An arginine on a loop of the target, a bacterial 2'-5' RNA ligase family protein, meets the starting minibinder in two ways: it forms salt bridges with acidic side chains and lies against a hydrophobic one.

Target sequence: MHTCILTARLDKKSQTFFDDRRKLYFPAERNFLNAHLTLFHKLPDDPEVLLQLENVVRYSFIARVYGLKSIGNGVAYFIESKELQLLHRQLQQQCQSILIAQDRQTLRPHITIQNKVSVEKVKSLLTTLEPTFEPLNINIEGLDLWHYLDGPWSHYRYFPFQPSNPMLDKA

Starting binder sequence: MRPATKEEILEQAKRALEYYKGEVELEDLYIALGDDAMFYDIKDLFRGSPYKLIEKDGKKYLVPR

The two are predicted to dock like this:
Amino acid sequence: MHTCILTARLDKKSQTFFDDRRKLYFPAERNFLNAHLTLFHKLPDDPEVLLQLENVVRYSFIARVYGLKSIGNGVAYFIESKELQLLHRQLQQQCQSILIAQDRQTLRPHITIQNKVSVEKVKSLLTTLEPTFEPLNINIEGLDLWHYLDGPWSHYRYFPFQPSNPMLDKA
Amino acid sequence: MRPATKEEILEQAKRALEYYKGEVELEDLYIALGDDAMFYDIKDLFRGSPYKLIEKDGKKYLVPR
């Protein structure tokens, strides 16, 4: 029986941007994952959960990366998106009876690029990255579901969003 | 390769409290703990530890006991 994790799929350029930073700054001996934006940390591997995810009907949407800051012993990028918050709340309501306490919290969307390092390394990284940080937009293209394998994650299912409103995009 | 132990999670919580100067919101605590937090019930995690969860203004915080 597997625990599942649900993440938002980023456009390829954005994914590469965060992956490159995570590869540089996350301690290599503890880094078994690409960069990710987690929506739910622990879902059962259950056909009903899969059905609920399959029934999400949305267009891709822009989210804004508005900040880069310390998380104590690491650094993360922080994201704002009304669409992402609405989606998360909808799924929380649909999955209410099976959620762990962590997944019942209000979403604070973030993408961690460093954790489990000394405060000195955090300060050094912020000194390196903050002076040139500018807010940027990322495209949320769908949902990825992963199996947890006691450290690494194995990709299980992708649930794409529509690239645009069908009534407006005839190209 | 393995989930963080309870002791490792408690050390990360200590570091978060130091960073947030003695009080950390629950959502910020989860971010600081990272992906391994999902294996612990937070209320059980801090039972018997130097830390406790409190509630103020409808939000939960970790503070020293």

All structures and binding changes described here are a computational model's predictions, not experimental observations. Each step makes one or more swaps in the current lead, the best binder so far.

## Step 1: Asp28

Asp28, in the binder's second helix, forms a salt bridge with that arginine, target Arg108. What does Asp28Tyr do?

Computed binding goes down, so the starting design stays. The model cannot place the variant reliably, perhaps because neutral tyrosine gives up the charge pairing.

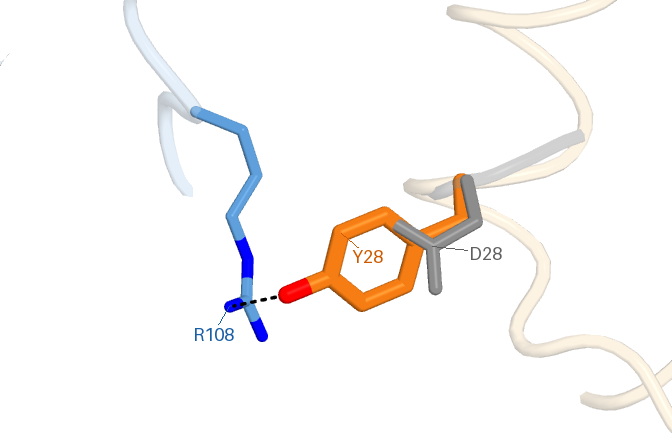
Asp28Tyr beside target Arg108, with the old side chain gray, the new one orange and target residues blue. In every panel, a dashed line is a polar contact in that particular model; only those that persist from model to model count as bonds in the text.

## Step 2: Tyr19

Tyr19, in the binder's first helix, rests on target Ser70 and Gly72. How does Tyr19Trp fare?

The swap is predicted to be beneficial and enters the current lead. Tryptophan keeps those contacts, hydrogen-bonds to target Ser70 and reaches Val119, Val122, Lys123 and Leu126 on a target helix. Its larger ring system probably buries more nonpolar surface.

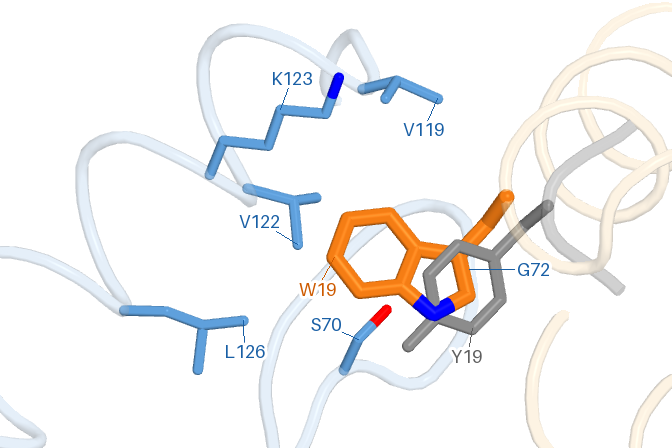
Tyr19Trp with target Ser70, Gly72, Val119, Val122, Lys123 and Leu126.

## Step 3: Trp19 and Ala32

Binder Trp19 now lies against that helix, while Ala32, in the binder's second helix, makes backbone hydrogen bonds to target Asn73 and Asn115. What follows from Trp19Phe with Ala32Leu?

The variant is far less likely to bind, by the model, and is dropped. No dependable complex emerges. Phenylalanine lacks tryptophan's reach and hydrogen-bond donor, and leucine may crowd the target, but this step cannot separate the two effects.

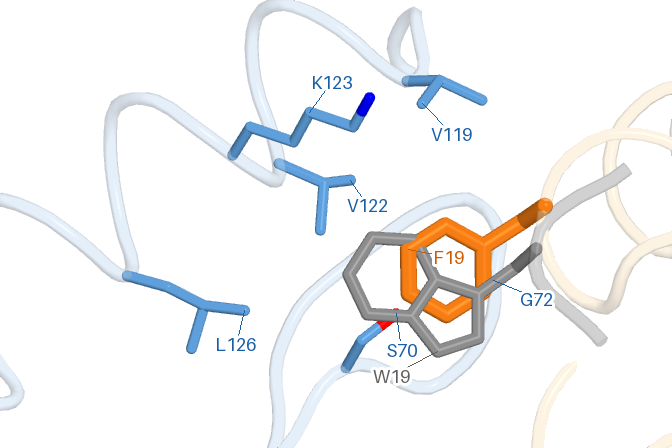
Trp19Phe with target Ser70, Gly72, Val119, Val122, Lys123 and Leu126.

## Step 4: Glu18, Asp28 and Ile31

Binder Glu18 touches target Val119 near the like-charged Glu120, and binder Asp28 pairs with target Arg108. Binder Ile31 nestles among target Ile71, Phe78, Arg108 and His110. What do Glu18Leu, Asp28Glu and Ile31Glu do together?

They are computed to be very unfavorable, and the current lead stands. The variant's placement is uncertain. Burying a carboxylate in a largely hydrophobic pocket is a plausible cause, though Ile31Glu is not tested alone.

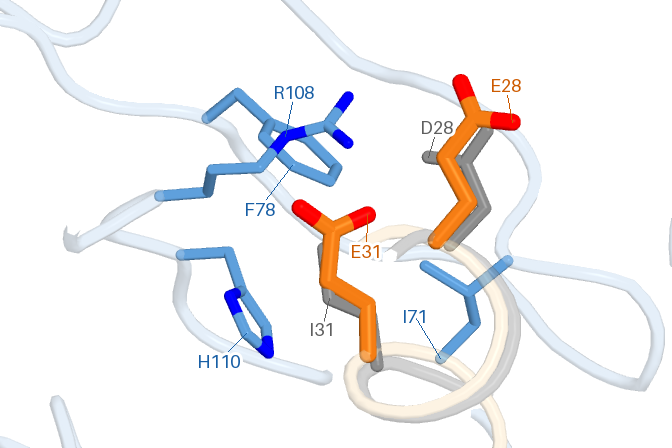
Ile31Glu and Asp28Glu with target Ile71, Phe78, Arg108 and His110.

## Step 5: Met1, Glu18 and Phe39

Binder Met1, Glu18 and third-helix Phe39 touch target Phe32, Val119 and Tyr148, respectively. What happens with Met1Glu, Glu18Leu and Phe39Val?

Computed binding goes down sharply, so none is kept. Binder Glu1 still meets target Phe32, but Leu18 has no lasting partner and Val39 only grazes target Tyr148. Binder Trp19 also loses much of its contact with the target helix. Thinner packing at both patches may explain the drop.

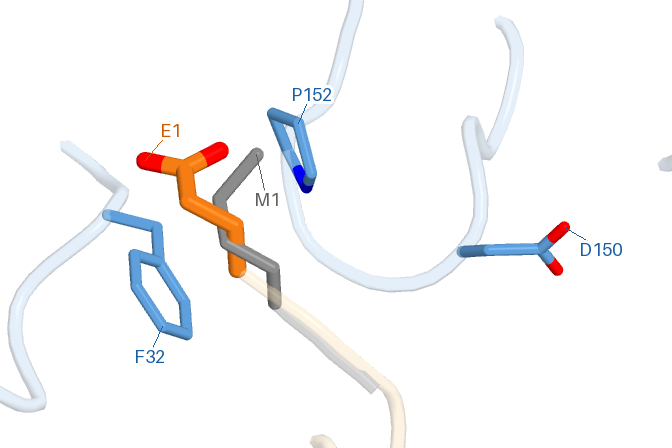
Met1Glu with target Phe32, Asp150 and Pro152.

## Step 6: Gln12 and Met38

In the binder's first helix, Gln12 brushes target Asn73, Asn115 and Lys116. In its third, Met38 lies against target His41 and Tyr148 and makes a backbone hydrogen bond to Gln102. How do Gln12His and Met38Phe fare?

The pair is predicted to be very harmful and is set aside. The model finds no convincing arrangement. Rigid rings may fit poorly where flexible chains sat, but either swap could be responsible.

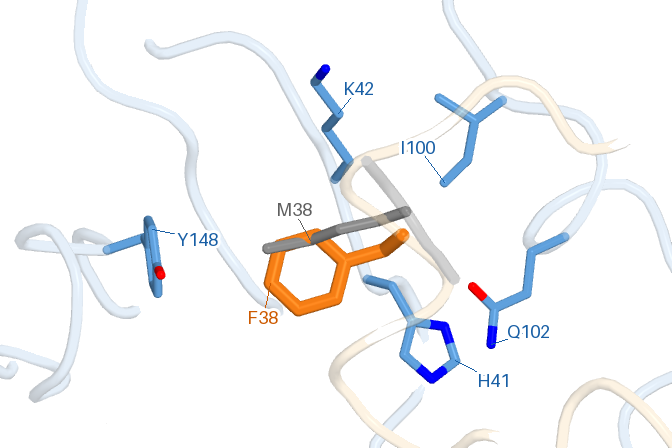
Met38Phe with target His41, Lys42, Ile100, Gln102 and Tyr148.

## Step 7: Met1, Glu27 and Met38

Binder Met1 touches target Phe32, second-helix Glu27 skims target Gln105, Thr106 and Arg108, and Met38 meets target His41 and Tyr148. What about Met1Leu, Glu27Phe and Met38Phe?

By the model, this variant is much less likely to bind, and the current lead remains. Binder Leu1 adds target Glu29, and Phe27 settles onto the residues glutamate skimmed. However, binder Phe38 no longer rests on target Tyr148, and Trp19 loses its hydrogen bond to target Ser70. The added bulk may shift the whole binder.

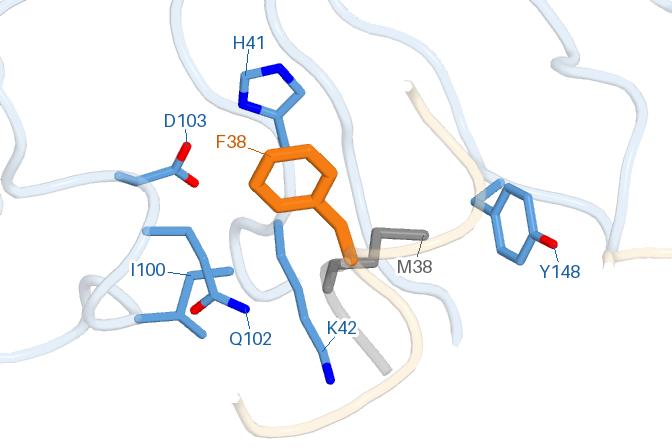
Met38Phe with target His41, Lys42, Ile100, Gln102, Asp103 and Tyr148.

## Step 8: Ala32

The backbone of binder Ala32 hydrogen-bonds to target Asn73 and Asn115. What does Ala32Leu do alone?

It is predicted to be strongly deleterious, so alanine stays. No trustworthy complex results. With the backbone so near the target, there is probably little room for leucine. This swap could account for step 3, leaving the effect of Trp19Phe unknown.

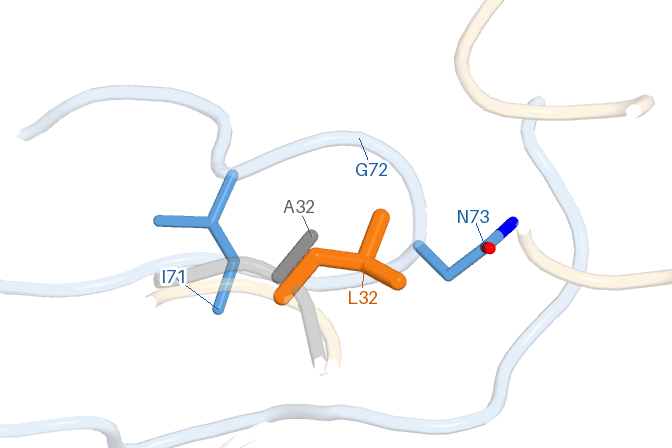
Ala32Leu with target Ile71, Gly72 and Asn73.

## Step 9: Glu18, Ala32 and Met38

Binder Glu18 contacts target Val119, Ala32 bonds to the target asparagines, and Met38 leans on target His41 and Tyr148. What comes of Glu18Gln, Ala32Gln and Met38Tyr?

Computed binding goes far down, and all are discarded. The binding geometry is unresolved. Crowding at binder position 32 would fit step 8, although the other swaps may contribute.

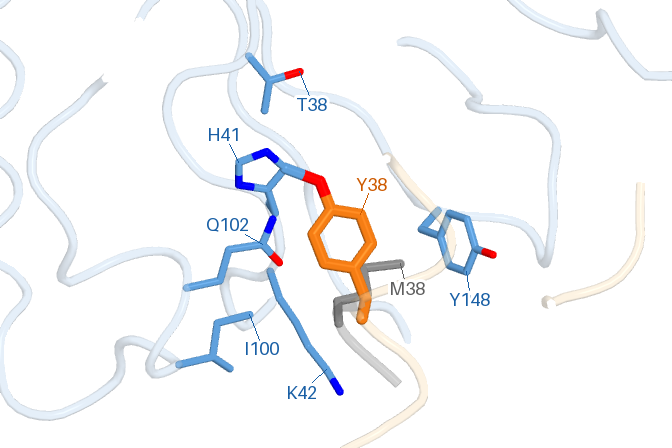
Met38Tyr with target Thr38, His41, Lys42, Ile100, Gln102 and Tyr148.

## Step 10: Ile31 and Phe39

Binder Ile31 occupies the pocket of target Ile71, Phe78, Arg108 and His110, while binder Phe39 rests on target Tyr148. How do Ile31Leu and Phe39His fare?

Together they are computed to be favorable, and both join the current lead. Leucine keeps the pocket contacts, while histidine stays against target Tyr148 and adds a hydrogen bond to it. Binder Gln12 gains a hydrogen bond to target Asn73, though Met38 loses its backbone bond to target Gln102. Adding polar contacts while preserving packing may help, but neither swap can be credited alone.

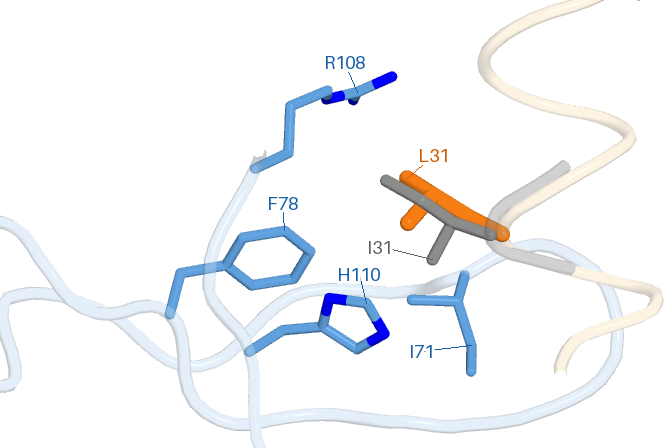
Ile31Leu with target Ile71, Phe78, Arg108 and His110.

## Step 11: Pro3, Gln12 and Ala37

Pro3, in the binder's opening loop, touches target Asp150. Binder Gln12 contacts target Asn73 and Lys116, and Ala37 grazes target Gln102. What do Pro3Gln, Gln12Ser and Ala37His bring?

The variant is less likely to bind, by the model, and is not kept. Binder Gln3 forms a backbone hydrogen bond with target Asp150, and Ser12 still bonds to target Asn73, but His37 finds no stable partner. Packing lost at binder position 12, and between Met38 and target Lys42 and Tyr148, may outweigh the gains.

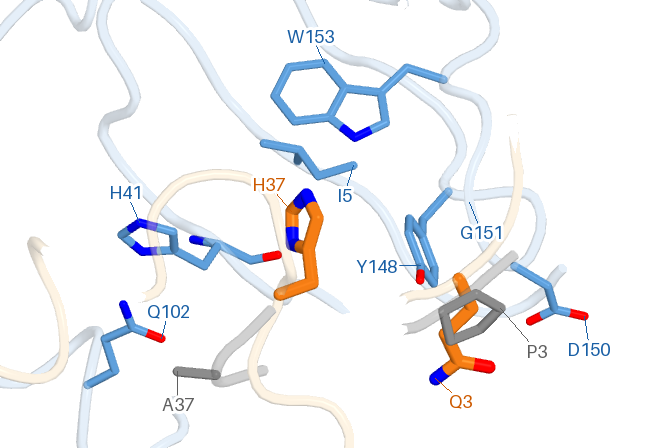
Pro3Gln and Ala37His with target residues including His41, Gln102, Tyr148 and Asp150.

## Step 12: Gln12 and Trp19

Binder Gln12 hydrogen-bonds to target Asn73, and Trp19 stretches from target Ser70 to the nearby target helix. What is the effect of Gln12Ala with Trp19Tyr?

It is predicted to be very harmful, leaving the current lead in place. Tyrosine bonds to target Ser70 but misses Val122, Lys123 and Leu126, and alanine offers only a backbone bond to target Asn73. The smaller ring probably matters, as step 2 suggests, and trimming glutamine may add to the cost.

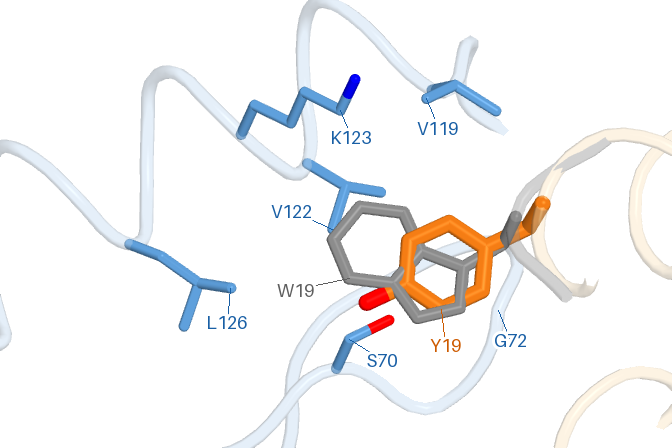
Trp19Tyr with target Ser70, Gly72, Val119, Val122, Lys123 and Leu126.

## Step 13: Gln12, Glu27 and Ala32

Binder Gln12 and Ala32 both hydrogen-bond to target Asn73, and binder Glu27 lies against target Gln105. Where do Gln12Lys, Glu27Ile and Ala32Arg take the design?

Computed binding goes down steeply, and none carries forward. The model settles on no clear complex. Arginine is probably too large for binder position 32, and the new lysine may repel target Lys116.

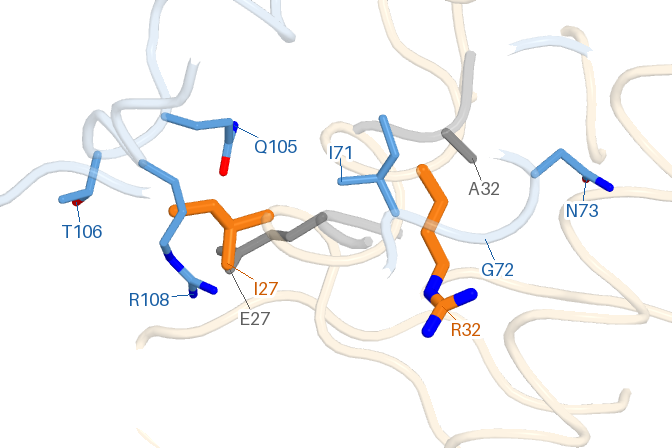
Glu27Ile and Ala32Arg with target Ile71, Gly72, Asn73, Gln105, Thr106 and Arg108.

## Step 14: Arg2 and Gln12

Binder Arg2 only brushes target Asp150, whereas Gln12 sits against target Asn73 and Lys116. What happens with Arg2Pro and Gln12Arg?

The pair is computed to be highly unfavorable and is dropped. Without a reliable structure, the cause is uncertain. A positive charge near target Lys116 is again a candidate, but proline could also distort the binder's opening loop.

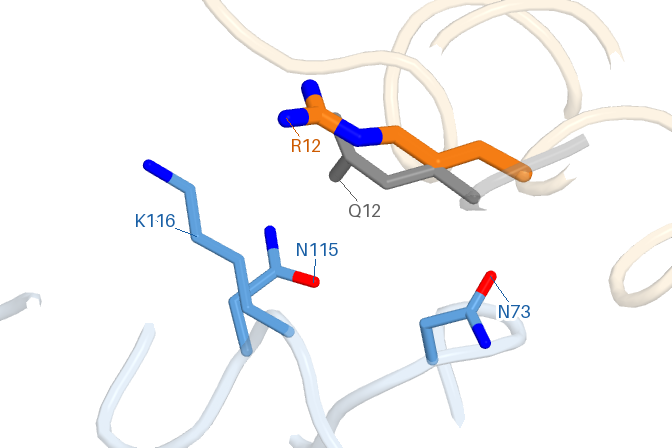
Gln12Arg with target Asn73, Asn115 and Lys116.

## Step 15: Pro3

Binder Pro3 rests on target Asp150. What does Pro3Val change?

The swap is predicted to be about neutral, and the current lead keeps proline. Valine lightly touches target Tyr148, and binder Gln12 loses its hydrogen bond to target Asn73. Neither that bond nor the proline contact seems decisive.

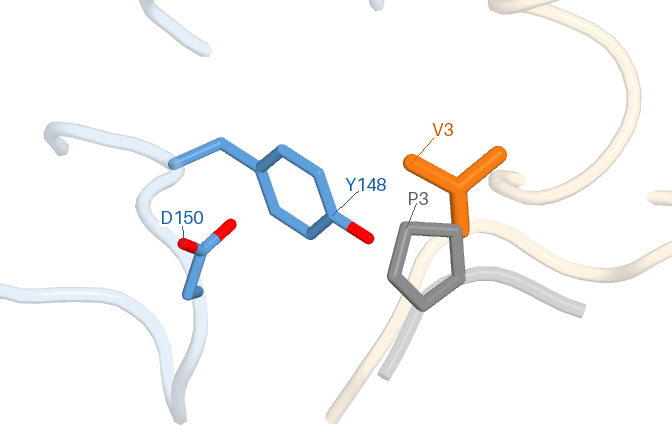
Pro3Val with target Tyr148 and Asp150.

## Step 16: Arg2 and Leu31

Binder Arg2 skims target Asp150, and Leu31 sits among target Ile71, Phe78, Arg108 and His110. How do Arg2Tyr and Leu31Ala fare?

They are predicted to be strongly deleterious, and neither is kept. The binder cannot be positioned with confidence. Alanine probably leaves the pocket underfilled, although a cost from tyrosine cannot be excluded.

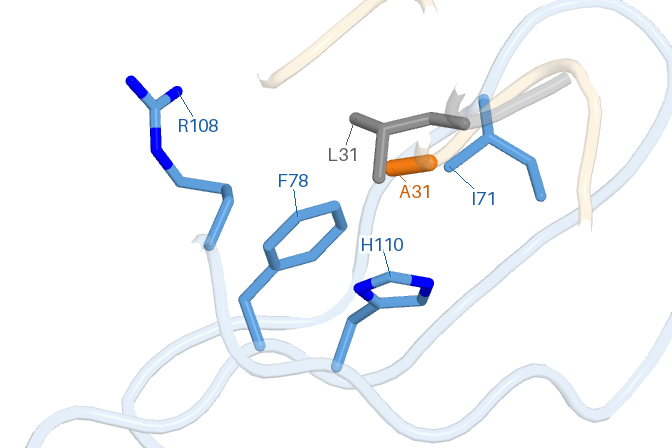
Leu31Ala with target Ile71, Phe78, Arg108 and His110.

## Step 17: Arg15, Leu26 and Gly34

Arg15, in the binder's first helix, touches target Asn73 and Val117 and hydrogen-bonds to the backbone of Lys116. Binder Leu26 has no lasting target contact, and Gly34, in a binder loop, makes a backbone bond to target Gln102. What do Arg15Tyr, Leu26Val and Gly34Glu do?

The set is predicted to be helpful and enters the current lead. Tyrosine gives up the bond to target Lys116 but lies across Asn73, Val117 and Ser118. Glutamate keeps the backbone bond and adds packing and a hydrogen bond with target Thr112, while valine still has no steady partner. The wider contact may explain the gain, though no swap is isolated.

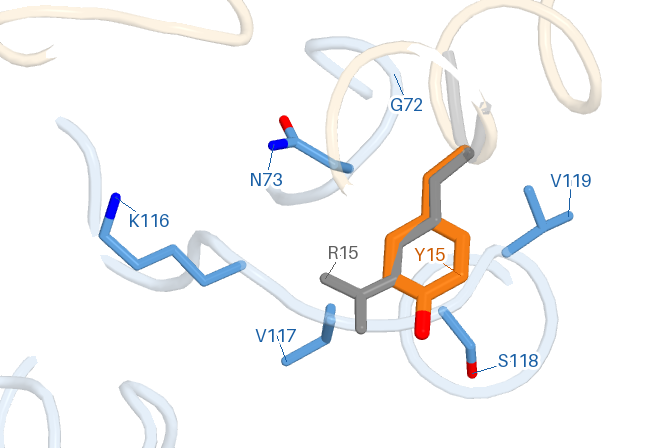
Arg15Tyr with target Gly72, Asn73, Lys116, Val117, Ser118 and Val119.

## What this target wants

The best design comes from step 17 and carries Arg15Tyr, Tyr19Trp, Leu26Val, Ile31Leu, Gly34Glu and Phe39His. By the model, it is far more likely to bind than the start, and its interface is predicted with confidence.

Final binder sequence: MRPATKEEILEQAKYALEWYKGEVEVEDLYLALEDDAMHYDIKDLFRGSPYKLIEKDGKKYLVPR

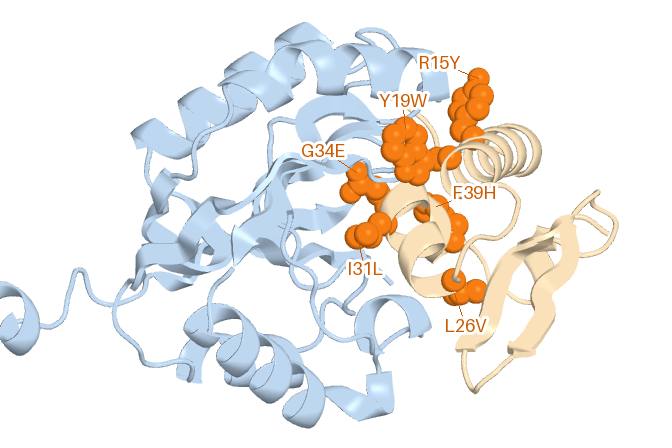
The final complex, with the target pale blue, the binder pale orange and side chains that differ from the start as orange spheres.

Single swaps give the clearest guidance. The predictions favor tryptophan at binder position 19, spanning target Ser70 and the neighboring helix, aspartate at 28 to pair with target Arg108, and a small alanine at 32, where the backbone approaches target Asn73 and Asn115.

Combined swaps suggest, less firmly, a hydrophobic side chain such as leucine at binder position 31, flexible methionine at 38, a hydrogen-bonding ring at 39 against target Tyr148, and neutral glutamine at 12. Tyrosine at 15 and glutamate at 34 are favored as part of a set, while position 3 tolerates valine.

The predictions argue against bulk at binder position 32, tyrosine at 19 and losing the salt bridge at 28. With less certainty, they also disfavor a charged or tiny residue at 31, an aromatic ring at 38 and a positive charge at 12.